User: The target is a bacterial 2'-5' RNA ligase and the binder is a nanobody, each numbered sequentially along its chain.
Target sequence: MEFAQTEKIEQMAQQIIERAQLLQQQKMQQQTQDRPVIVAIDGRCASGKTTLCSFIEQKTGYTVLHLDHFFLQPHQRTPQRLAQPGGNVDYERFWQQVMVPLRQGVSFSYRPYDCSVQQLTDAVEVLPTSIIFVEGSYSCHPALWEGYDLHIFLTVQPTEQLRRIAIRNGQQGLKVFRERWIPLEERYFSAFSVQQRCELCFATD
Starting nanobody, the first incumbent: QVQLVESGGGLVQAGGSLRLSCAASGSLSSNYLTGWYRQAPGKQRELVAAITSSGNTLYADSVKGRFTLSRDNAKNTVYLQMNSLKPEDTAVYYCNVVAPRPYWGQGTQVTVSS

Folding the sequences together gives this model.
Amino acid sequence: MEFAQTEKIEQMAQQIIERAQLLQQQKMQQQTQDRPVIVAIDGRCASGKTTLCSFIEQKTGYTVLHLDHFFLQPHQRTPQRLAQPGGNVDYERFWQQVMVPLRQGVSFSYRPYDCSVQQLTDAVEVLPTSIIFVEGSYSCHPALWEGYDLHIFLTVQPTEQLRRIAIRNGQQGLKVFRERWIPLEERYFSAFSVQQRCELCFATD
Amino acid sequence: QVQLVESGGGLVQAGGSLRLSCAASGSLSSNYLTGWYRQAPGKQRELVAAITSSGNTLYADSVKGRFTLSRDNAKNTVYLQMNSLKPEDTAVYYCNVVAPRPYWGQGTQVTVSS
């Protein structure tokens, strides 16, 4: 089920790939560190982040990681934590288990959190490539910002966002996104000016 | 698994020309930025020329107008045509591809005598 035209996704992917490759070229020219270029793709749910990153991964073979593996586990969901903008993400675990080894360019593993079973699942192994993408809403949280070399924001108009969610998740899913997940995202985007701070912004509608 | 082989270096008098080749032993995808870099003794490695994944070319200011980069996709090869060579162009020239697992070749020496 495609939300954006295939041609538009390919054009955005090409721009993103080229920008990341130019950054890696610049780092090689400056030399001193051979660590990967790490790119954040943040943005609104149903804006097409996962589709875009799947295309990038298939076209180039660069590593793509998903921030939705790092939502809080049930025991972490205190009222104080959930009141914070972006507080529903375990950005502490993401930093320690993912960002640190990514910035070292070494292989590592982590256990994804799976919301459907509300627990960590079996470890997955990651082999970093010269360019790495981290995709997901909240990827650019202030606690993670400095870990990235490039910050990208994908957006979609509110009406089209709701339409895509209704198609993808049904009317029951739409109600939950409208009442819970979208407001949480918008609080985070507003509190930290995430869209305005990102170097690149793309609309997928 | 993919290897890059540079060739075409050598000794040449100032004002002369050389053509460097960067050939991939495996499939070299045009999806990746490919660049030529050089390093003279005691100096930092610098970009000379690059061709982007969209086909755009970039040149260092010191070589603009003298060097031309081209790509032959059928041969999996990128060429650097170097004209009007100067002693300052003396260096080891390296090819690099920004692939998931990038490779640097062994380099090819270019020596420009006055």
The structures, and every rise, fall or tie in binding discussed here, are computed estimates, not measurements. What happens with the first variant, N31E plus S53Y?

Expert: It is expected to be a much weaker binder than the incumbent, which stays. Asn31, in CDR1, holds the target's Lys59 and Gln21 through hydrogen bonds, and Ser53, in CDR2, bonds to the target's Gln14 and Gln21. The model cannot place either new side chain reliably. An acid near Lys59 ought to suit it, so the contacts leave this drop unexplained.

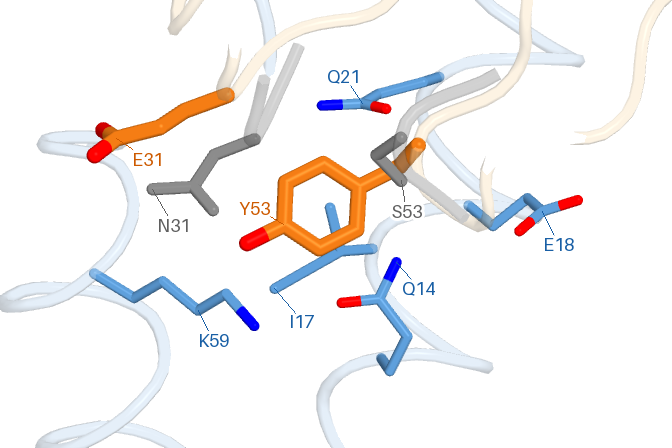
N31E and S53Y laid onto the earlier design's pose, near target residues Gln14, Ile17, Glu18, Gln21 and Lys59 (old side chains gray, new ones orange, target blue). The close-ups each come from a single predicted structure, whose polar contacts are dashed; a bond that most other predictions lack is treated as absent in the text.

User: On the same incumbent, what do S53T, V98I and P100K do together?

Expert: This variant is also expected to be a much weaker binder. Thr53 loses Ser53's bonds to the target's Gln14 and Gln21 and only grazes Glu18. In CDR3, Ile98 shifts toward Gln24, Gln25 and Met28, giving up Val98's backbone bond to Tyr62. Lys100 keeps Pro100's contact with Gly61 and Thr129 but leaves Tyr62. Ser29 and Ser30 gain contacts at Thr60 and Lys59, while Asn31 and Tyr32 lose hydrogen bonds. The net loss of polar contacts may be what costs it.

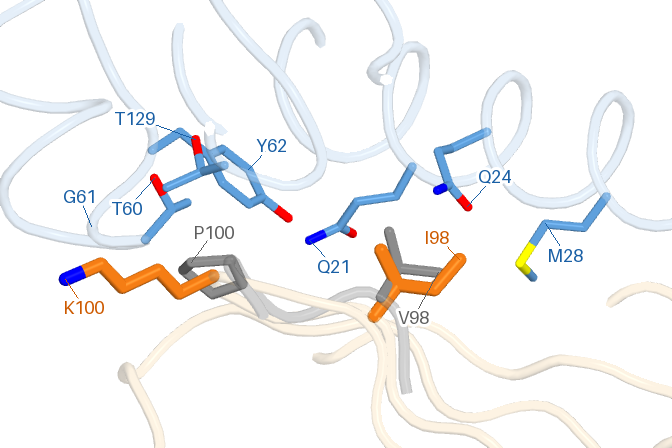
V98I and P100K, near target residues Gln21, Gln24, Met28, Thr60, Gly61, Tyr62 and Thr129.

User: And L33V with S54R?

Expert: Again, a much weaker binder is expected. Leu33, in CDR1, lies against the target's Gln21, Leu22 and Gln25, and Val33 keeps all of those contacts. In CDR2, Ser54's hydrogen bond to Glu18 is replaced by simple contact from Arg54. Arginine's charge should suit Glu18, and Tyr37 and Asn96 both gain bonds to Gln25, so the contacts do not account for so large a fall.

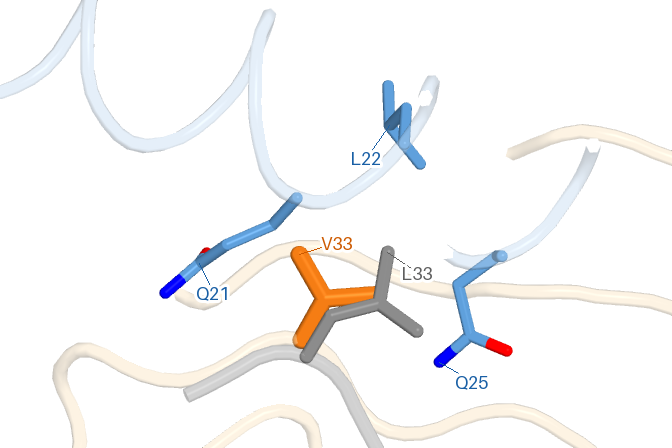
L33V, near target residues Gln21, Leu22 and Gln25.

User: The incumbent is still the starting design. What about N31R, Y32L and L33I, all in CDR1?

Expert: The prediction is for a much weaker binder, with none of the three new residues placed dependably. In the incumbent, Asn31 bonds to the target's Lys59 and Gln21, Tyr32 sits on Thr60 and Tyr62, and Leu33 covers Leu22. One likely problem is Arg31, which brings a positive charge up to the positive Lys59. The mutations came together, so their shares are unknown.

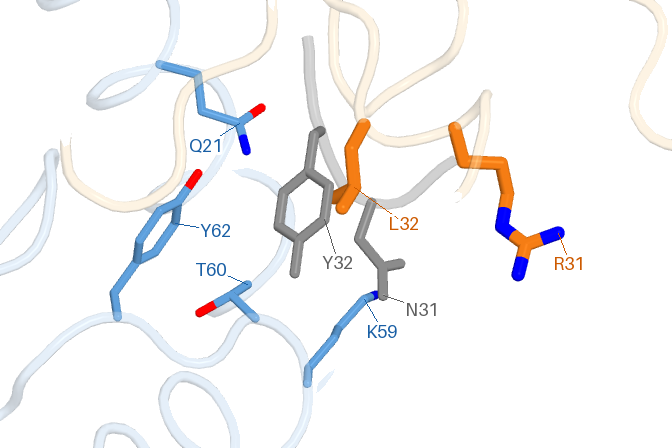
N31R and Y32L laid onto the earlier design's pose, near target residues Gln21, Lys59, Thr60 and Tyr62.

User: Take N31P, Y32N and S54P next.

Expert: That variant is expected to be a much weaker binder, and its pose is too uncertain to read. At stake are Asn31's bonds to the target's Gln21 and Lys59, Tyr32's contact with Thr60 and Tyr62, and Ser54's bond to Glu18. Proline has no side-chain group for hydrogen bonding, so Pro54 cannot replace that last bond, which may be part of the trouble.

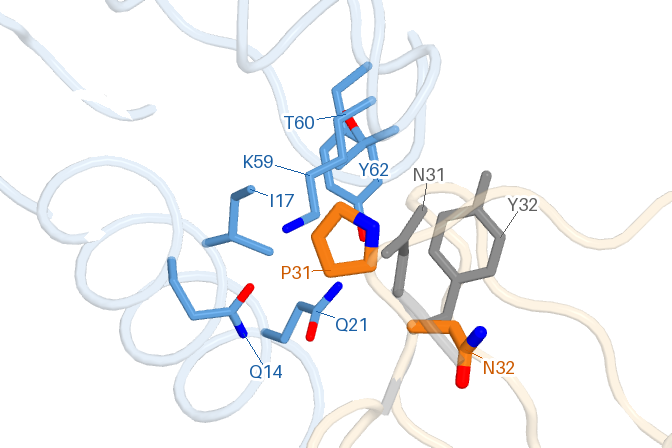
N31P and Y32N laid onto the earlier design's pose, near target residues Gln14, Ile17, Gln21, Lys59, Thr60 and Tyr62.

User: How does T52R with A99M compare with the incumbent?

Expert: Much weaker binding is predicted, and neither new residue gets a dependable position. Thr52, in CDR2, rests on the target's Glu18, where an arginine's charge should be welcome. Ala99, in CDR3, makes a backbone hydrogen bond to Ser130. Methionine is much bulkier than alanine and may crowd that spot, though nothing here separates the two mutations.

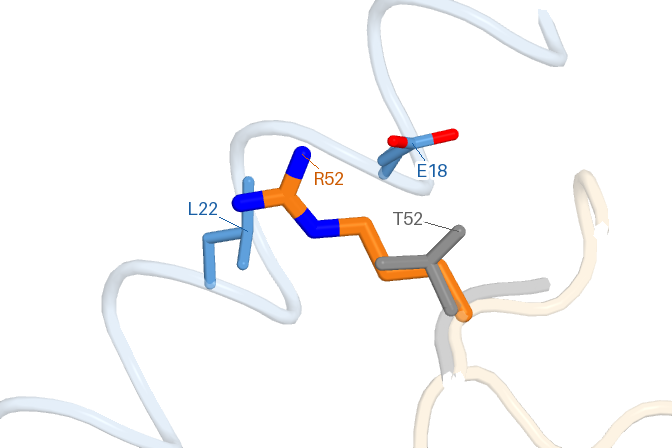
T52R laid onto the earlier design's pose, near target residues Glu18 and Leu22.

User: What about L33R, L58R and V98F?

Expert: This one, too, is expected to be a much weaker binder, without a trustworthy pose. Leu33 sits against the target's Gln21, Leu22 and Gln25; Leu58, in CDR2, just reaches Leu22; and Val98 touches Gln21 and Gln24. Two arginines put charge where greasy side chains had faced Leu22, a plausible reason for the loss.

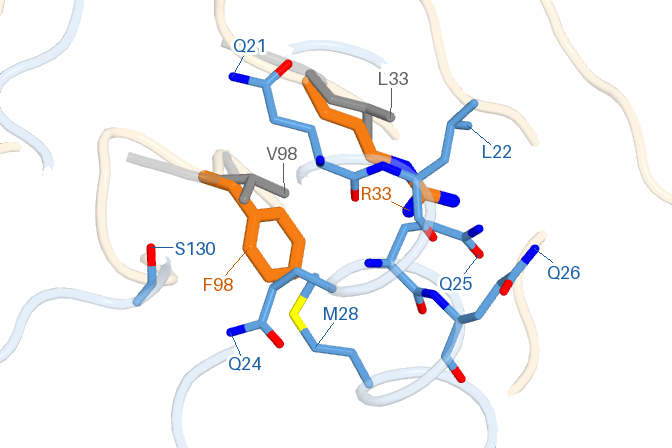
V98F and L33R laid onto the earlier design's pose, near target residues Gln21, Leu22, Gln24, Gln25, Gln26, Met28 and Ser130.

User: And Y32S, T52H and S53K?

Expert: The incumbent holds, since this variant is expected to be a much weaker binder. Tyr32 had covered the target's Thr60 and Tyr62, Thr52 had rested on Glu18, and Ser53 had bonded to Gln14 and Gln21. None of the replacements is placed with confidence. Serine is too small to replace the tyrosine ring's contact, which could contribute; Lys53 cannot be judged separately.

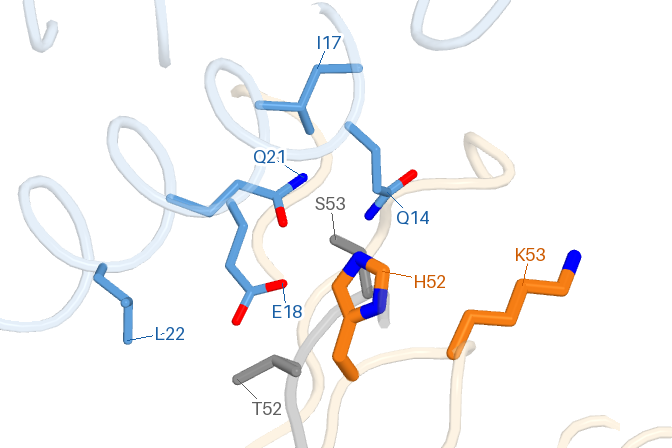
T52H and S53K laid onto the earlier design's pose, near target residues Gln14, Ile17, Glu18, Gln21 and Leu22.

User: N31Q, T52D and S54Q are the next set.

Expert: Expect a much weaker binder here as well, with no dependable contacts for the new residues. Asn31 had served the target's Gln21 and Lys59, while Thr52 and Ser54 both met Glu18. Asp52 sets a negative charge near the negative Glu18, so repulsion is a reasonable suspicion.

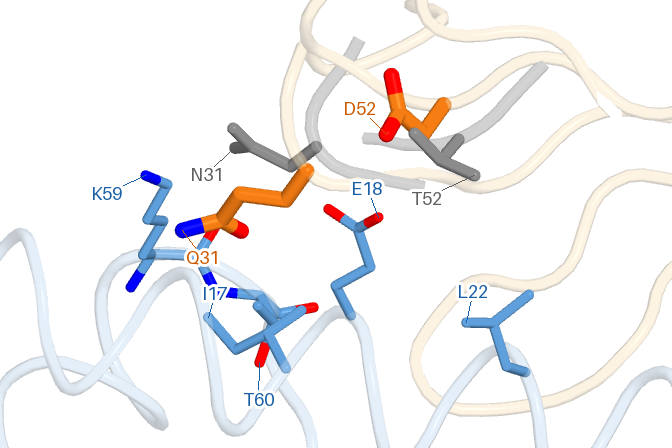
N31Q and T52D laid onto the earlier design's pose, near target residues Ile17, Glu18, Leu22, Lys59 and Thr60.

User: Now CDR3 alone: P100S with P102S.

Expert: A much weaker binder is expected. Pro100 lies over the target's Gly61, Tyr62 and Thr129 and pairs backbone to backbone with Ser130, which Pro102 also touches. The model gives neither serine a reliable place. Serine is smaller and more polar than proline, so lost contact surface may explain the fall.

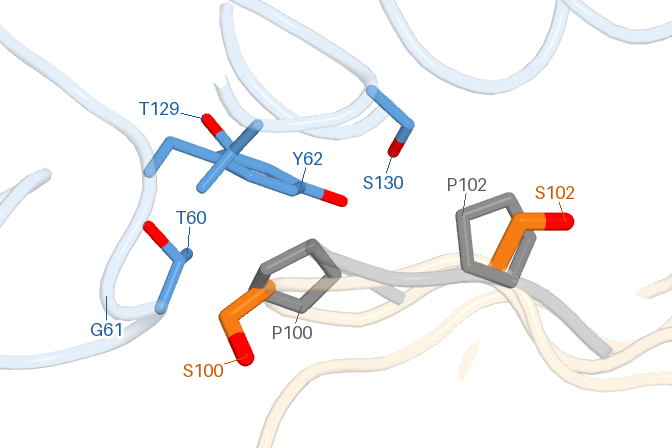
P100S and P102S, near target residues Thr60, Gly61, Tyr62, Thr129 and Ser130.

User: Same two positions, other residues: P100Q and P102L, plus S29P in CDR1?

Expert: This variant is expected to be a stronger binder and becomes the incumbent, carrying all three mutations. Pro29 now touches the target's Thr60. Gln100 keeps the backbone pairing with Ser130, and its side chain bonds to the backbone of Gly61. Leu102 reaches Gln24 and Met28 as well as Ser130. Ser54 and Asn56 gain bonds to Glu18, and Asn96 gains one to Gln25, while Asn31 and Tyr32 lose theirs to Lys59 and Thr60. Leucine's larger greasy surface beside Met28 may help, but the credit cannot be divided.

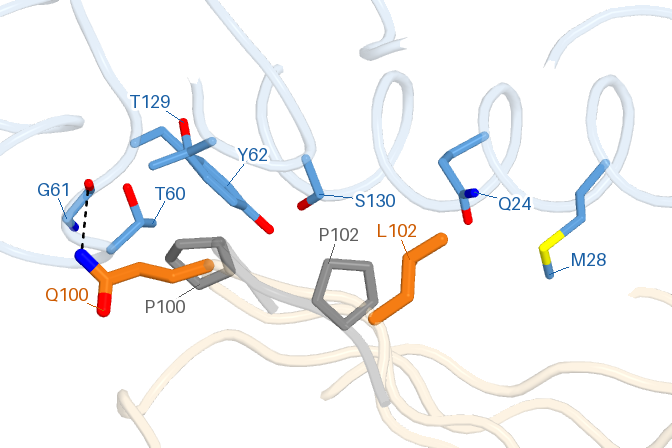
P100Q and P102L, near target residues Gln24, Met28, Thr60, Gly61, Tyr62, Thr129 and Ser130.

User: On this new incumbent, what do L58K and N96D do?

Expert: They are expected to make a much weaker binder, with neither residue confidently placed. Leu58 lies on the target's Leu22, and Asn96, in CDR3, bonds to Gln25. Lysine puts a charge in place of grease against Leu22, which probably fits poorly, as it may have for arginine at the same position.

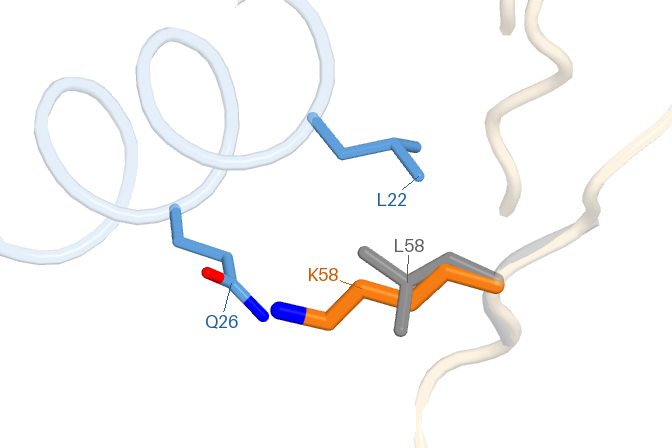
L58K laid onto the earlier design's pose, near target residues Leu22 and Gln26.

User: And L33E with A99V?

Expert: Much weaker binding is predicted, and the pose is unreliable. Leu33 still covers the target's Gln21, Leu22 and Gln25, and Ala99's backbone bonds to Tyr62 and Ser130. Glu33 would set a charge against Leu22, a likely handicap. Whether the modestly larger Val99 also hurts cannot be told.

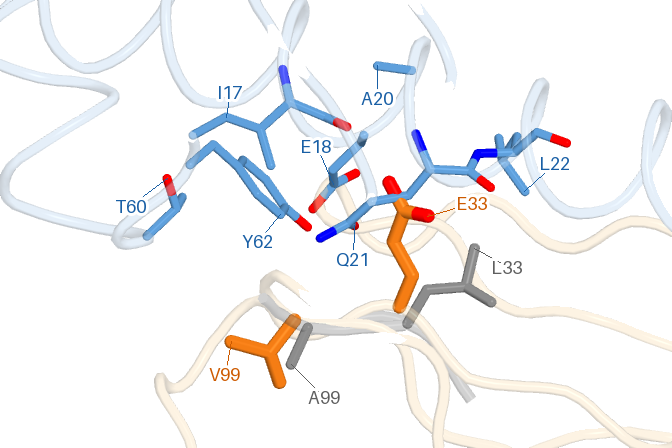
L33E and A99V laid onto the earlier design's pose, near target residues Ile17, Glu18, Ala20, Gln21, Leu22, Thr60 and Tyr62.

User: Try Y32F, S53P and L102Y.

Expert: The result is expected to be a much weaker binder, although some contacts grow. Phe32 reaches the target's Tyr62, where Tyr32 had only grazed Gln21. Tyr102 keeps Leu102's neighbors, adds Asp34, and bonds to the backbone of Arg35 and Ser130. Against that, Pro53 loses Ser53's hydrogen bond to Glu18, and Ala99 loses its bond to Tyr62. Those losses may matter, but they hardly explain the size of the drop.

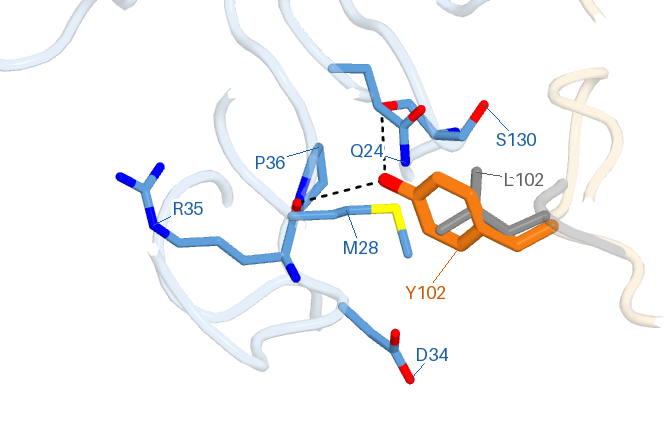
L102Y, near target residues Gln24, Met28, Asp34, Arg35, Pro36 and Ser130.

User: What about S53D, S54A and R101L?

Expert: It is expected to be a much weaker binder. Ser53 and Ser54 both hydrogen-bond to the target's Glu18; Asp53 finds no steady partner, and Ala54 merely grazes that residue. Asp53 is negative like Glu18, and alanine has no side-chain hydrogen bond to give, so this anchor probably weakens. In CDR3, Leu101 makes only slight contact with Pro128 and Ser130, little different from Arg101.

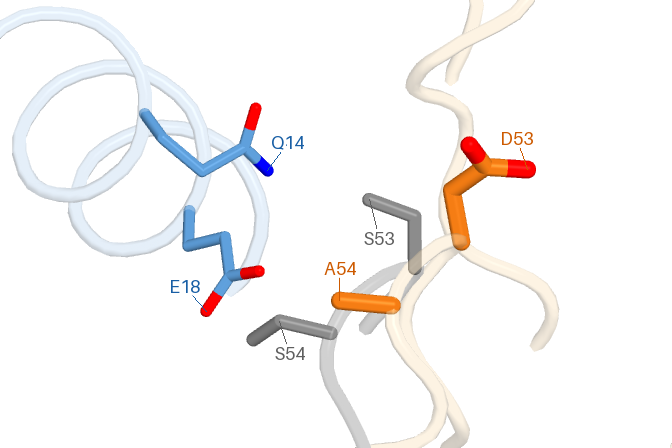
S54A and S53D, near target residues Gln14 and Glu18.

User: Then L28I, N56E and R101F?

Expert: Here a stronger binder is expected, and all three mutations join the incumbent. Residue 28, in CDR1, has no steady target contact before or after. Glu56, in CDR2, trades Asn56's bond to the target's Glu18 for contact with Leu22, and leaves two like charges close together. Phe101 settles on Leu127 and Thr129, where Arg101 had just brushed Ser130. That greasy aromatic contact may outweigh the awkward charge at 56, though no variant isolates it.

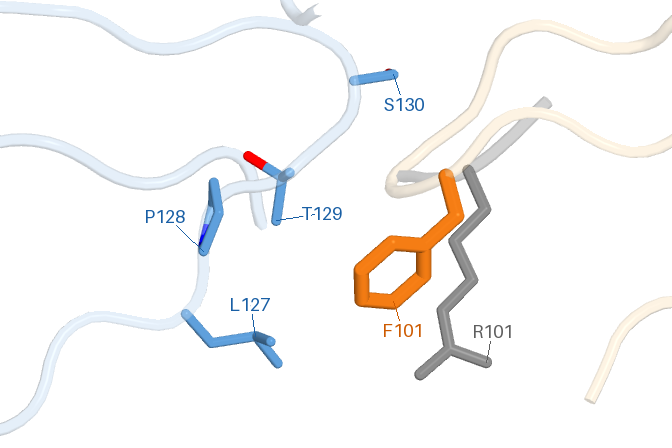
R101F, near target residues Leu127, Pro128, Thr129 and Ser130.

User: With those in place, what do N31Y and S53K do?

Expert: This variant is expected to be a stronger binder, so both mutations are carried forward. Tyr31 gives up Asn31's side-chain bond to the target's Gln14 but lies against Gln14, Ile17 and Lys59, and keeps the backbone bond to Gln21. Lys53 loses Ser53's bonds to Gln14 and Glu18, yet its backbone now bonds to Glu18. Ser30 also pairs with Lys59 through its backbone. Tyrosine's broad ring beside Ile17 is a plausible source of the gain, but Lys53 arrived with it.

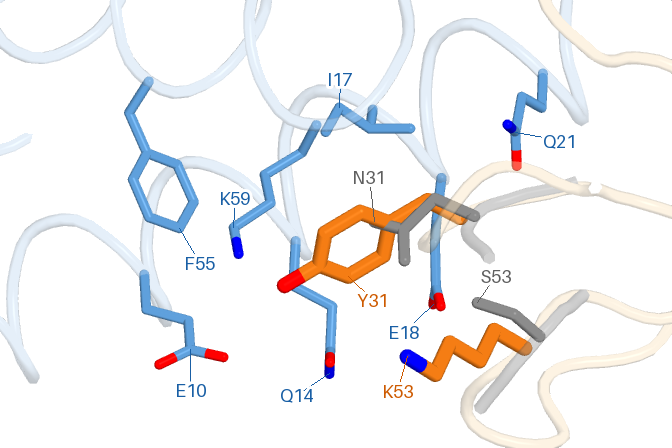
N31Y and S53K, near target residues Glu10, Gln14, Ile17, Glu18, Gln21, Phe55 and Lys59.

User: And G35S, S54Q and L102I on top of that?

Expert: It is expected to be a weaker binder, a plain loss but not one of the large ones, and the incumbent stays. Ser35, in CDR1, touches the target's Gln25 as faintly as Gly35 did. Ile102 keeps Leu102's contacts with Gln24, Asp34 and Ser130 and adds Met28. Gln54, however, loses both of Ser54's bonds to Glu18 and leans on Gln14 instead, which may be the main cost. Tyr37 also shifts its contacts around Gln25.

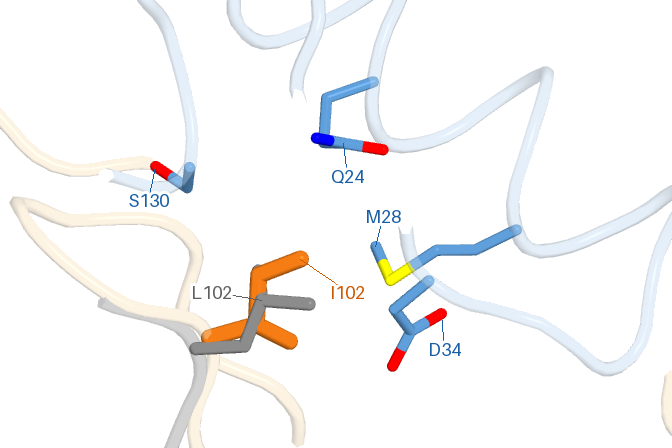
L102I, near target residues Gln24, Met28, Asp34 and Ser130.

User: Which design stands at the end?

Expert: The incumbent carrying L28I, S29P, N31Y, S53K, N56E, P100Q, R101F and P102L is the overall best, and is expected to be a much stronger binder than the starting design.
Final sequence: QVQLVESGGGLVQAGGSLRLSCAASGSIPSYYLTGWYRQAPGKQRELVAAITKSGETLYADSVKGRFTLSRDNAKNTVYLQMNSLKPEDTAVYYCNVVAQFLYWGQGTQVTVSS

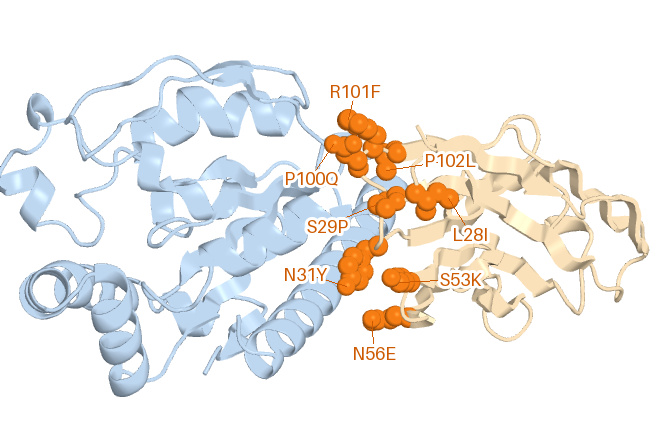
The whole final complex, with the target pale blue, the nanobody pale orange and the side chains that differ from the start shown as orange spheres.

User: So what does this target want from a binder?

Expert: The predictions favor a greasy and aromatic face with a few well-placed polar anchors. Against the target's helix, they favor leucine at 33 and 58, near Leu22; charged replacements there always came with large predicted losses, and so did valine and isoleucine at 33. Tyrosine at 31 suits Ile17 and Lys59, while Glu, Arg, Pro and Gln there all appeared in weaker variants.

Around Glu18, small hydroxyl residues are favored: Thr52 and especially Ser54, since every variant that replaced either was weaker. Avoid aspartate at 52 or 53. Lys53 is favored only alongside Tyr31, having failed in other company, and Glu56 is tolerated for reasons the contacts do not settle.

In CDR3, the favored set is Gln100 for Gly61 and Ser130, Phe101 for Leu127 and Thr129, and Leu102 for Gln24 and Ser130. Serine at 100 and 102 looks too small, and neither tyrosine nor isoleucine at 102 came with a gain. Keep Ala99 small, and leave Tyr32, Asn96 and Val98 alone, as no variant changing them improved. Because mutations always came in groups, each of these preferences is a lead to test singly, not a settled rule.